# Designing a minibinder against an addiction module toxin

A surface that mixes oily and charged side chains poses a chemical problem: covering hydrocarbon is favorable, but stripping water from a neighboring charge is costly. The mostly helical site on this addiction module toxin, from unclassified Gammaproteobacteria, is such a surface.

The target sequence, possibly one domain of the toxin: MWTIYEKKSLLKSIRAVPLRIRKEYEIWKRIVELEGIHGLRLIKGYHDEALKGEWKGFRSSRLSLQWRVIYKAEKEQLEVYVIDVNAHKY

The starting minibinder, 81 residues long: MKFEEKLEKILRKLSPDEIYKKGKKVSKEVAKVSEEAARAFEYILTTTEKMSKETFIEKLADMLEVLSLFLGEDKIIKILQ

Predicted starting complex, target first:
Amino acid sequence: MWTIYEKKSLLKSIRAVPLRIRKEYEIWKRIVELEGIHGLRLIKGYHDEALKGEWKGFRSSRLSLQWRVIYKAEKEQLEVYVIDVNAHKY
Amino acid sequence: MKFEEKLEKILRKLSPDEIYKKGKKVSKEVAKVSEEAARAFEYILTTTEKMSKETFIEKLADMLEVLSLFLGEDKIIKILQ
């Protein structure tokens, strides 16, 4: 089973995320706990992808059309570090 | 009794085929409020159904617990019974 760690700043910022998206985030976290990052790639709606540029080494999953989870995976430790849940610019 | 423990007790009384059928009913209800959550649940349902009954029940109960954010605990229990 994978372990999720959340960046301290996320604990504050999550309160500004709409309730509907926070519920989707709880589902996303449960998928990671049960199936790891492999499950994220097999659920097509998440559009899980590696980020580039200054975010190299981080990944993004979609919770909705506009909302994303930004995270880093430590595969050897079965750990995911969630950095942010934010609205993607168009 | 905790909701997850109640779920496991109910599921343990069902055959794997019954669990799968009732899981599909839960998925249909979830899809009415969130296609995203339903899709994630369907993934767990279809992949874990092929595992041992014990693993199937454990993972399904874990997912149903978080799905209560969408349907409520009472509605989930009614579907399973």
């Amino acid at each position: 089973m994978w372990t999720i760690y959340e960046k301290k700043s996320l604990l504050k910022s999550i309160r500004a995320v709409p309730l509907r998206i926070r519920k989707e985030y709880e589902i996303w976290k449960r998928i990671v706990e049960l199936e790891g990052i492999h499950g994220l790639r097999l659920i097509k709606g998440y559009h899980d992808e590696a980020l580039k540029g200054e975010w190299k080494g981080f990944r993004s999953s979609r919770l909705s059309l506009q909302w994303r989870v930004i995270y880093k995976a430590e595969k050897e430790q079965l750990e995911v570090y969630v950095i942010d849940v934010n609205a993607h610019k168009y | 009794m905790k909701f997850e423990e109640k779920l496991e007790k109910i599921l343990r009384k069902l055959s794997p085929d019954e669990i799968y059928k009732k899981g599909k009913k839960v998925s249909k209800e979830v899809a009415k409020v969130s296609e995203e959550a339903a899709r994630a649940f369907e993934y767990i349902l279809t992949t874990t159904e092929k595992m041992s009954k014990e693993t199937f029940i454990e993972k399904l109960a874990d997912m149903l617990e978080v799905l209560s954010l969408f349907l409520g605990e009472d509605k989930i229990i009614k579907i399973l019974q």

All structures and binding outcomes here are computational estimates, and none has been measured.

The binder's helices 3 and 4 lie across target Ile27, Ile31 and Leu34, among the target's charged Lys23, Glu24, Glu26, Arg30 and Glu35. Each trial applies changes to the best design so far, the incumbent, and is compared with it.

## Helix 3 and its neighbors

Trial 1 makes Arg39Glu + Ile44Asp, and predicted affinity falls sharply. In the incumbent's helix 3, Arg39 only grazes target Gly45, while Ile44 rests against target Ile31 and Glu35. The variant cannot be placed reliably. A carboxylate between a hydrocarbon and another acid is a plausible cause, though the two changes are not separated.

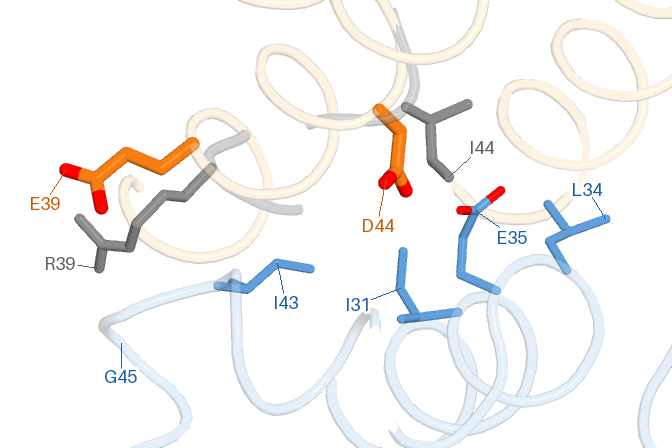
Ile44Asp + Arg39Glu overlaid on the incumbent's pose near target Ile31, Glu35 and Gly45, with old side chains gray, new ones orange and target residues blue. The close-ups each come from a single predicted structure, whose polar contacts are dashed; the text follows the consensus of the predictions, so the two can differ.

Trial 2, Glu36Asp + Leu69Met, is predicted to impair binding severely. Glu36 sits near the like charge of target Glu24, and the shorter Asp keeps that charge while hardly reaching the target. On helix 4, Met69 retains leucine's contacts with target Lys23 and Glu26. The contacts do not explain so large a loss.

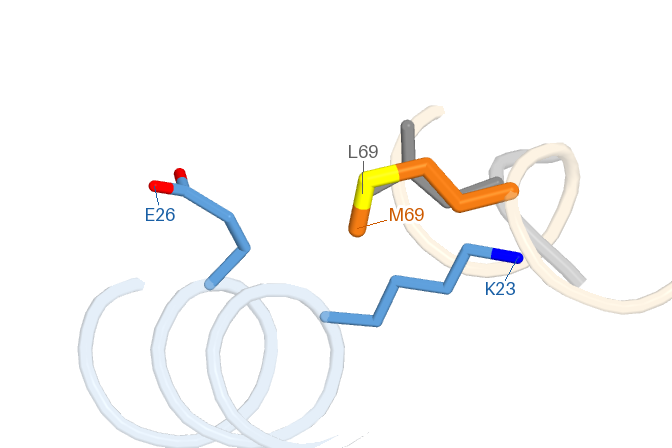
Leu69Met beside target Lys23 and Glu26.

With Ile44Lys + Met63Glu in trial 3, predicted affinity falls steeply. Met63, on helix 4, normally covers target Arg30, Ile31 and Leu34. The variant docks differently, with Glu63 forming a salt bridge to Arg30 and Lys44 near that same positive charge. The ion pair apparently cannot repay the lost nonpolar packing.

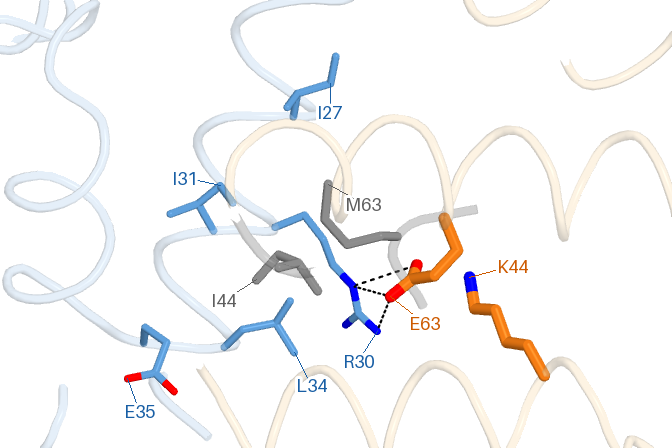
Met63Glu + Ile44Lys with target Arg30, Ile31, Leu34 and Glu35.

## The far end of helix 4

Trial 4 introduces Val66Ile + Leu69Phe, which is predicted to impair binding greatly. Val66 nestles among target Glu26, Ile27 and Arg30. Leu69 leans on target Lys23 and Glu26, and its backbone hydrogen-bonds to Lys23. Both replacements are larger, so crowding is possible, but there is no trustworthy model of the complex to confirm it.

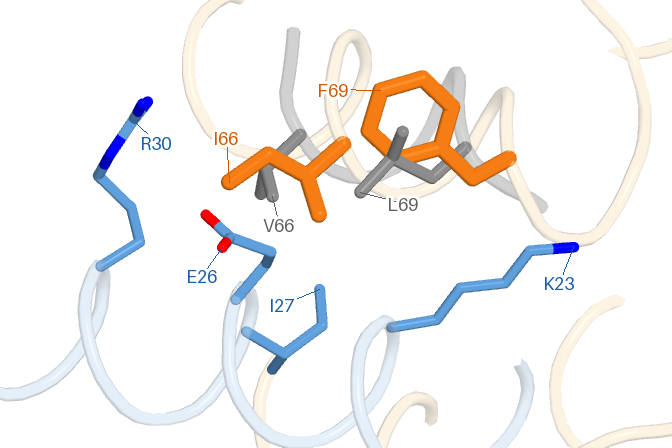
Val66Ile + Leu69Phe near target Lys23, Glu26, Ile27 and Arg30.

In trial 5, Glu65Asp + Phe70Gln, predicted affinity falls far below the incumbent's. Glu65 forms a salt bridge with target Arg30, and Phe70 covers target Lys23, Glu24 and Ile27. The variant's placement is uncertain, but a shorter acid may reach Arg30 poorly, and an amide offers less nonpolar surface than a ring.

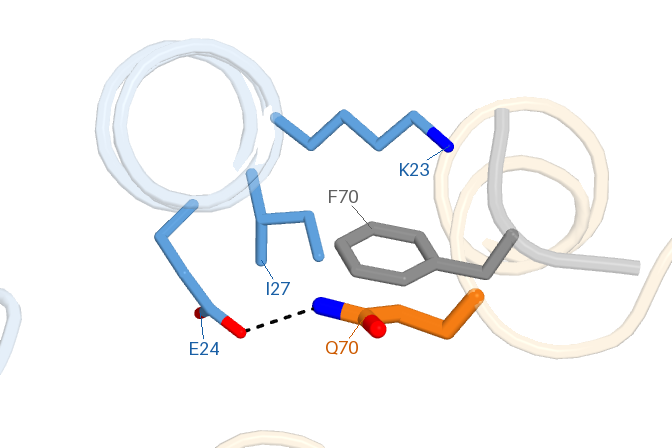
Phe70Gln beside target Lys23, Glu24 and Ile27.

Leu69Ile + Phe70Tyr, in trial 6, brings a large fall in predicted affinity. Both original residues touch target Lys23, and no dependable arrangement emerges for their replacements. Isoleucine branches nearer the backbone, and tyrosine adds a hydroxyl that may be costly to bury near target Ile27.

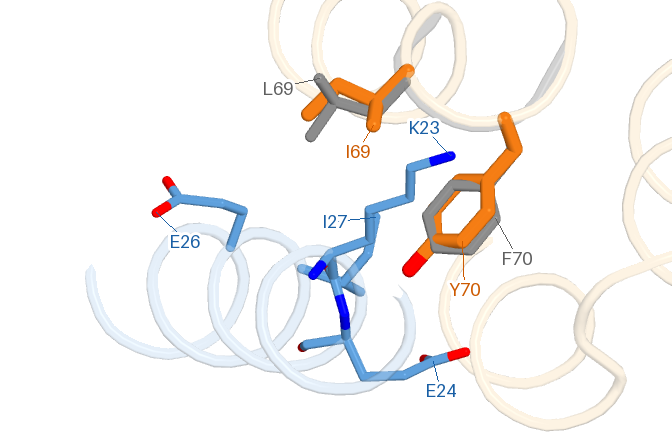
Phe70Tyr + Leu69Ile overlaid on the incumbent's pose, with target Lys23, Glu24, Glu26 and Ile27.

## The middle of the interface

Trial 7 pairs Tyr43Asn + Val66Ile, and predicted affinity falls heavily. The binder's Tyr43, on helix 3, spans target Glu35, Gly39, Leu42 and Ile43, a patch that small, polar asparagine probably cannot cover. The new contacts are unresolved, and Ile66, also present in trial 4, may share the blame. The starting design is still the incumbent.

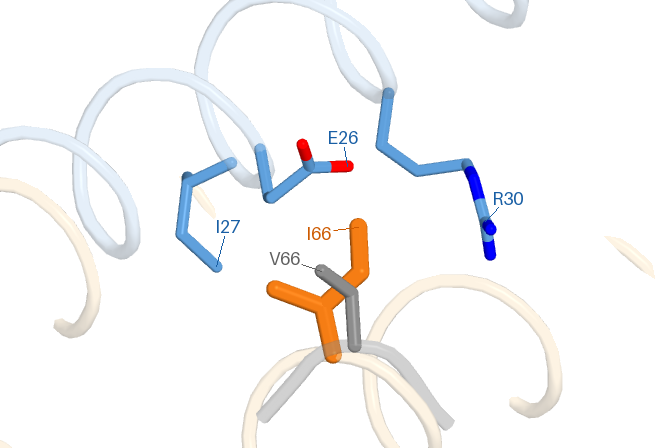
Val66Ile overlaid on the incumbent's pose, with target Glu26, Ile27 and Arg30.

Trial 8, Tyr43Phe + Asp62Ala, is predicted to improve binding. Phe43 covers the same patch as tyrosine. Ala62, on helix 4, keeps aspartate's contact with target Leu34 and its backbone hydrogen bond to target Arg30. With these contacts unchanged, the gain may come from having fewer polar groups to dehydrate, or from alanine's preference for helices. Both changes enter the incumbent.

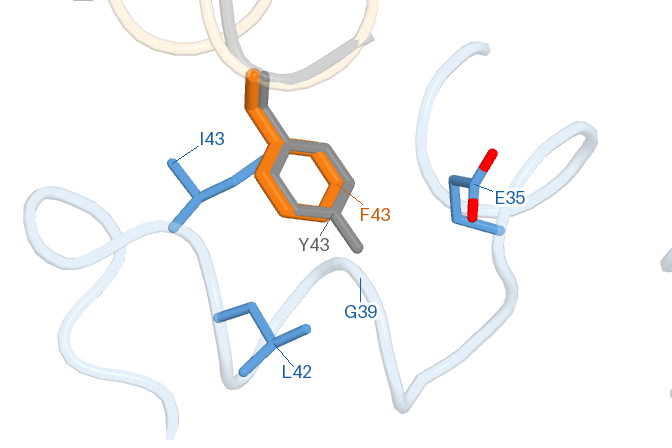
Tyr43Phe against target Glu35, Gly39, Leu42 and Ile43.

Ile44Val + Val66Thr leaves predicted affinity about level in trial 9, and neither change is kept. Val44 only brushes target Ile31 and Glu35, where isoleucine sat closely. Thr66, similar to valine in shape, still touches target Glu26 and Ile27 and now hydrogen-bonds to Arg30. A loss and a gain may cancel, or both may be small.

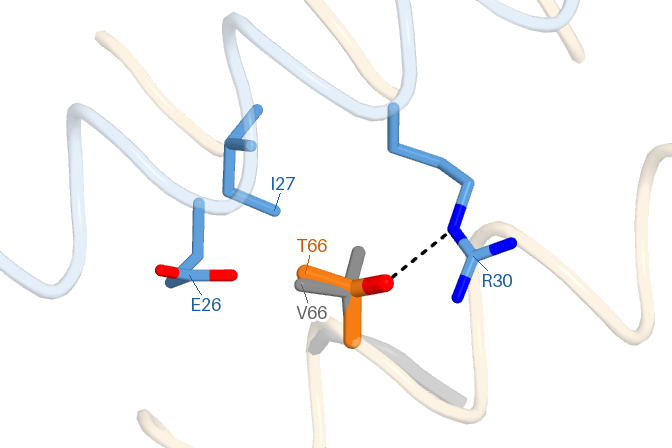
Val66Thr among target Glu26, Ile27 and Arg30.

Trial 10 makes Phe43Tyr + Ala62Pro, with little effect on predicted affinity, so the incumbent stands. Tyr43 keeps the ring's contacts except with target Gly39. Pro62 preserves alanine's interactions and also presses against target Arg30. Tolerance of the restored hydroxyl hints that removing Asp62 matters more in trial 8, although proline confounds the comparison.

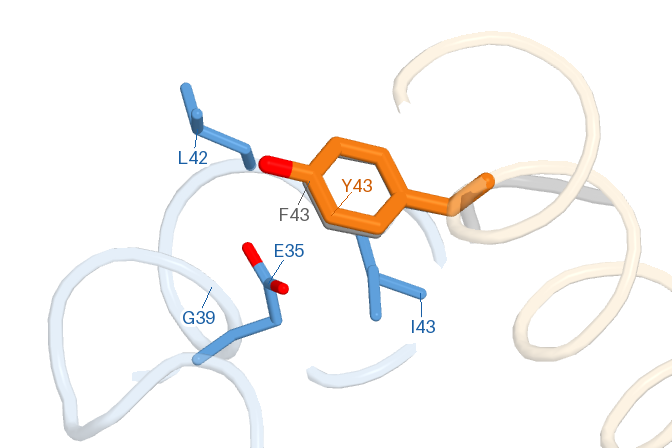
Phe43Tyr beside target Glu35, Gly39, Leu42 and Ile43.

In trial 11, Ile44Leu + Lys59Arg is predicted to impair binding severely. Arg59, on helix 4, keeps lysine's salt bridge to target Glu35 and adds a hydrogen bond to the backbone of target Leu34. Leu44, however, trades target Ile31 for Leu34, which binder Met63 no longer touches. Even an isomer of isoleucine may disturb the central packing, though arginine could contribute.

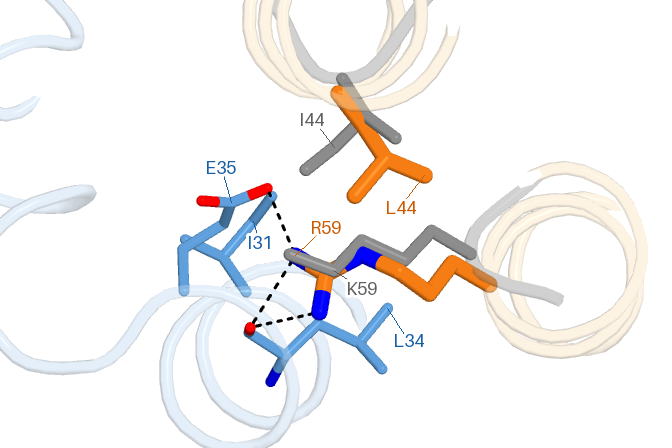
Lys59Arg + Ile44Leu near target Ile31, Leu34 and Glu35.

Trial 12 introduces Glu4Phe + Phe43Leu, and predicted affinity falls. On helix 1, Glu4 skims target Arg30, whereas Phe4 finds no consistent partner. Leu43 holds target Leu42 and Ile43 but loses Glu35 and Gly39, suggesting that it covers too little of the patch.

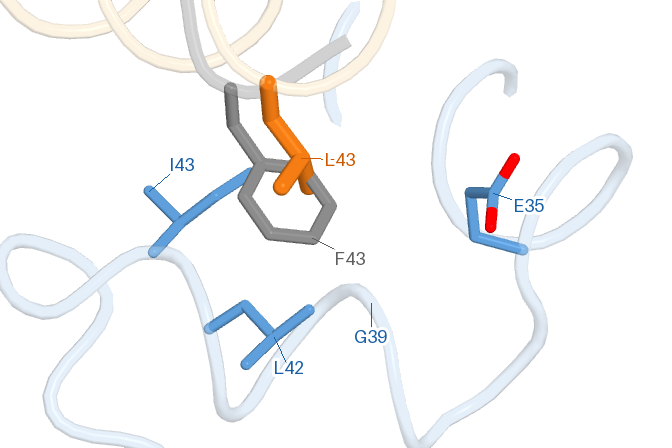
Phe43Leu with target Glu35, Gly39, Leu42 and Ile43.

## Around the rim

With Glu36Leu + Glu58Phe in trial 13, predicted affinity rises. Leu36 removes the negative charge beside target Glu24 and settles against that residue and target Gly45, Tyr46 and Leu63, plausibly exchanging repulsion for packing. On helix 4, Phe58 reaches target Met1, where glutamate had no lasting contact. Both changes join the incumbent.

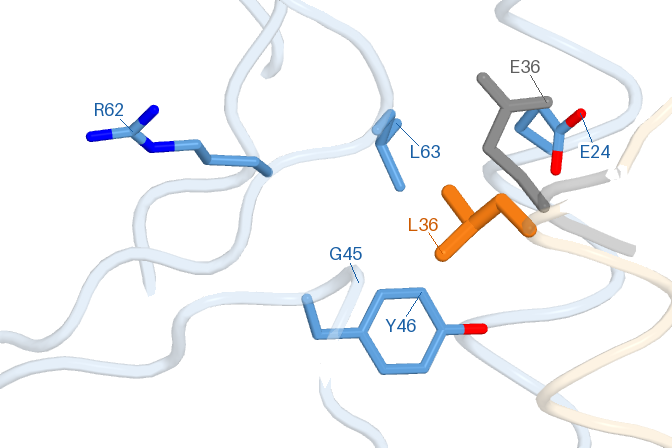
Glu36Leu among target Glu24, Gly45, Tyr46, Arg62 and Leu63.

Trial 14, Phe58Tyr + Leu69Ile, leaves predicted affinity essentially unchanged and is not adopted. Tyr58 still meets target Met1, and Ile69 keeps leucine's contacts with target Lys23 and Glu26. Tolerance of Ile69 here casts suspicion on Tyr70 in trial 6, although the surrounding design differs.

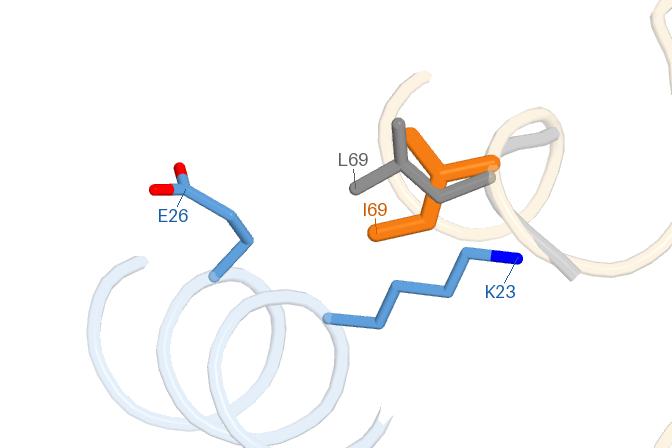
Leu69Ile beside target Lys23 and Glu26.

After Phe43Met + Phe58Tyr in trial 15, predicted affinity holds steady and the incumbent stays. Tyr58 again touches target Met1. Flexible Met43 reaches all of phenylalanine's partners plus target Ile31, so coverage seems to matter more here than aromaticity.

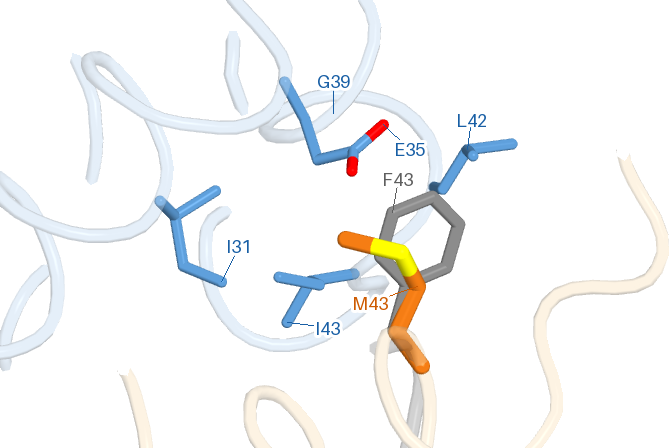
Phe43Met against target Ile31, Glu35, Gly39, Leu42 and Ile43.

Trial 16 makes Phe58Glu + Leu69Val, and predicted affinity hardly moves, so neither is retained. Glu58 gives up target Met1. Val69 loses target Glu26 but keeps its packing and backbone hydrogen bond with Lys23. Since Phe58 appears dispensable, Leu36 is the likelier source of the gain in trial 13.

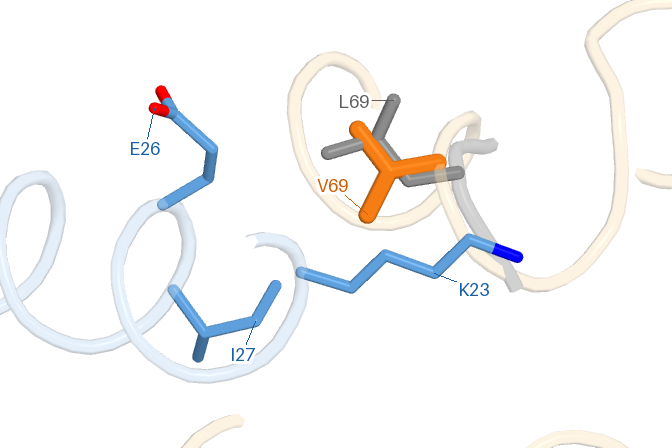
Leu69Val near target Lys23, Glu26 and Ile27.

Phe58Gln + Ala62Leu, in trial 17, is predicted to bind about as well as the incumbent, which remains. Gln58 loses target Met1, while Leu62 keeps alanine's interactions and adds packing against target Arg30. The hydrogen bond from binder position 62 uses the backbone, which may explain why varied side chains serve.

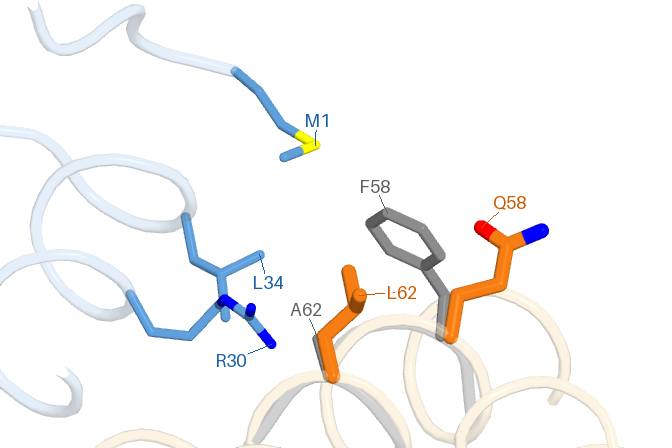
Ala62Leu + Phe58Gln with target Met1, Arg30 and Leu34.

Trial 18 pairs Val66Met + Leu69Tyr and is predicted to impair binding. Met66 adds target Glu26 to valine's contacts with Ile27 and Arg30, and Tyr69 keeps leucine's partners. These contacts do not account for the decline, but as in trial 4, extra bulk may strain the fit.

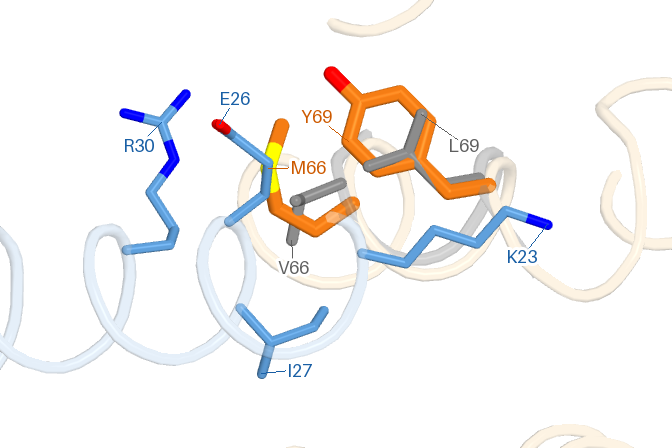
Val66Met + Leu69Tyr near target Lys23, Glu26, Ile27 and Arg30.

## The whole interface

The best design comes from trial 13. It carries Glu36Leu + Tyr43Phe + Glu58Phe + Asp62Ala, and its predicted binding is far better than the starting design's.

Its sequence: MKFEEKLEKILRKLSPDEIYKKGKKVSKEVAKVSELAARAFEFILTTTEKMSKETFIFKLAAMLEVLSLFLGEDKIIKILQ

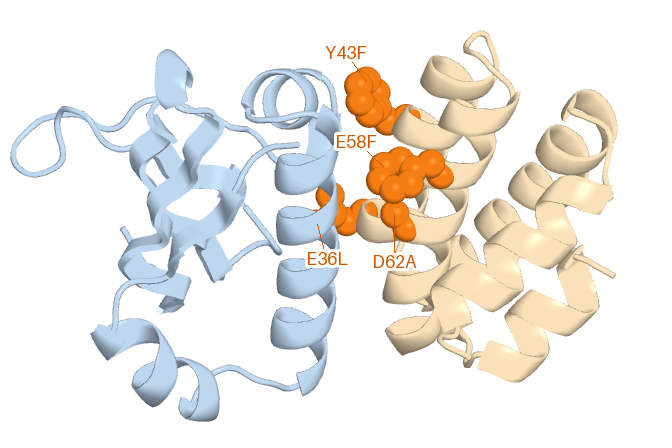
The final complex, with the target pale blue, the binder pale orange and side chains that differ from the start as orange spheres.

The predictions favor a closely fitted nonpolar center, with binder Ile44, Met63, Val66 and Phe70 covering target Ile27, Ile31 and Leu34. They also favor a broad or long hydrophobic side chain at binder position 43, leucine over an acid at 36, and a nonpolar residue at 62. Binder Lys59 and Glu65 supply complementary charges for target Glu35 and Arg30. Binder position 58 is permissive, and 69 accepts leucine, isoleucine or valine.

Because the changes come in pairs, individual preferences remain inferences. The predictions argue against charge at binder positions 44 and 63, leucine at 44, reduced coverage at 43, anything larger than valine or threonine at 66, and polar groups at 70.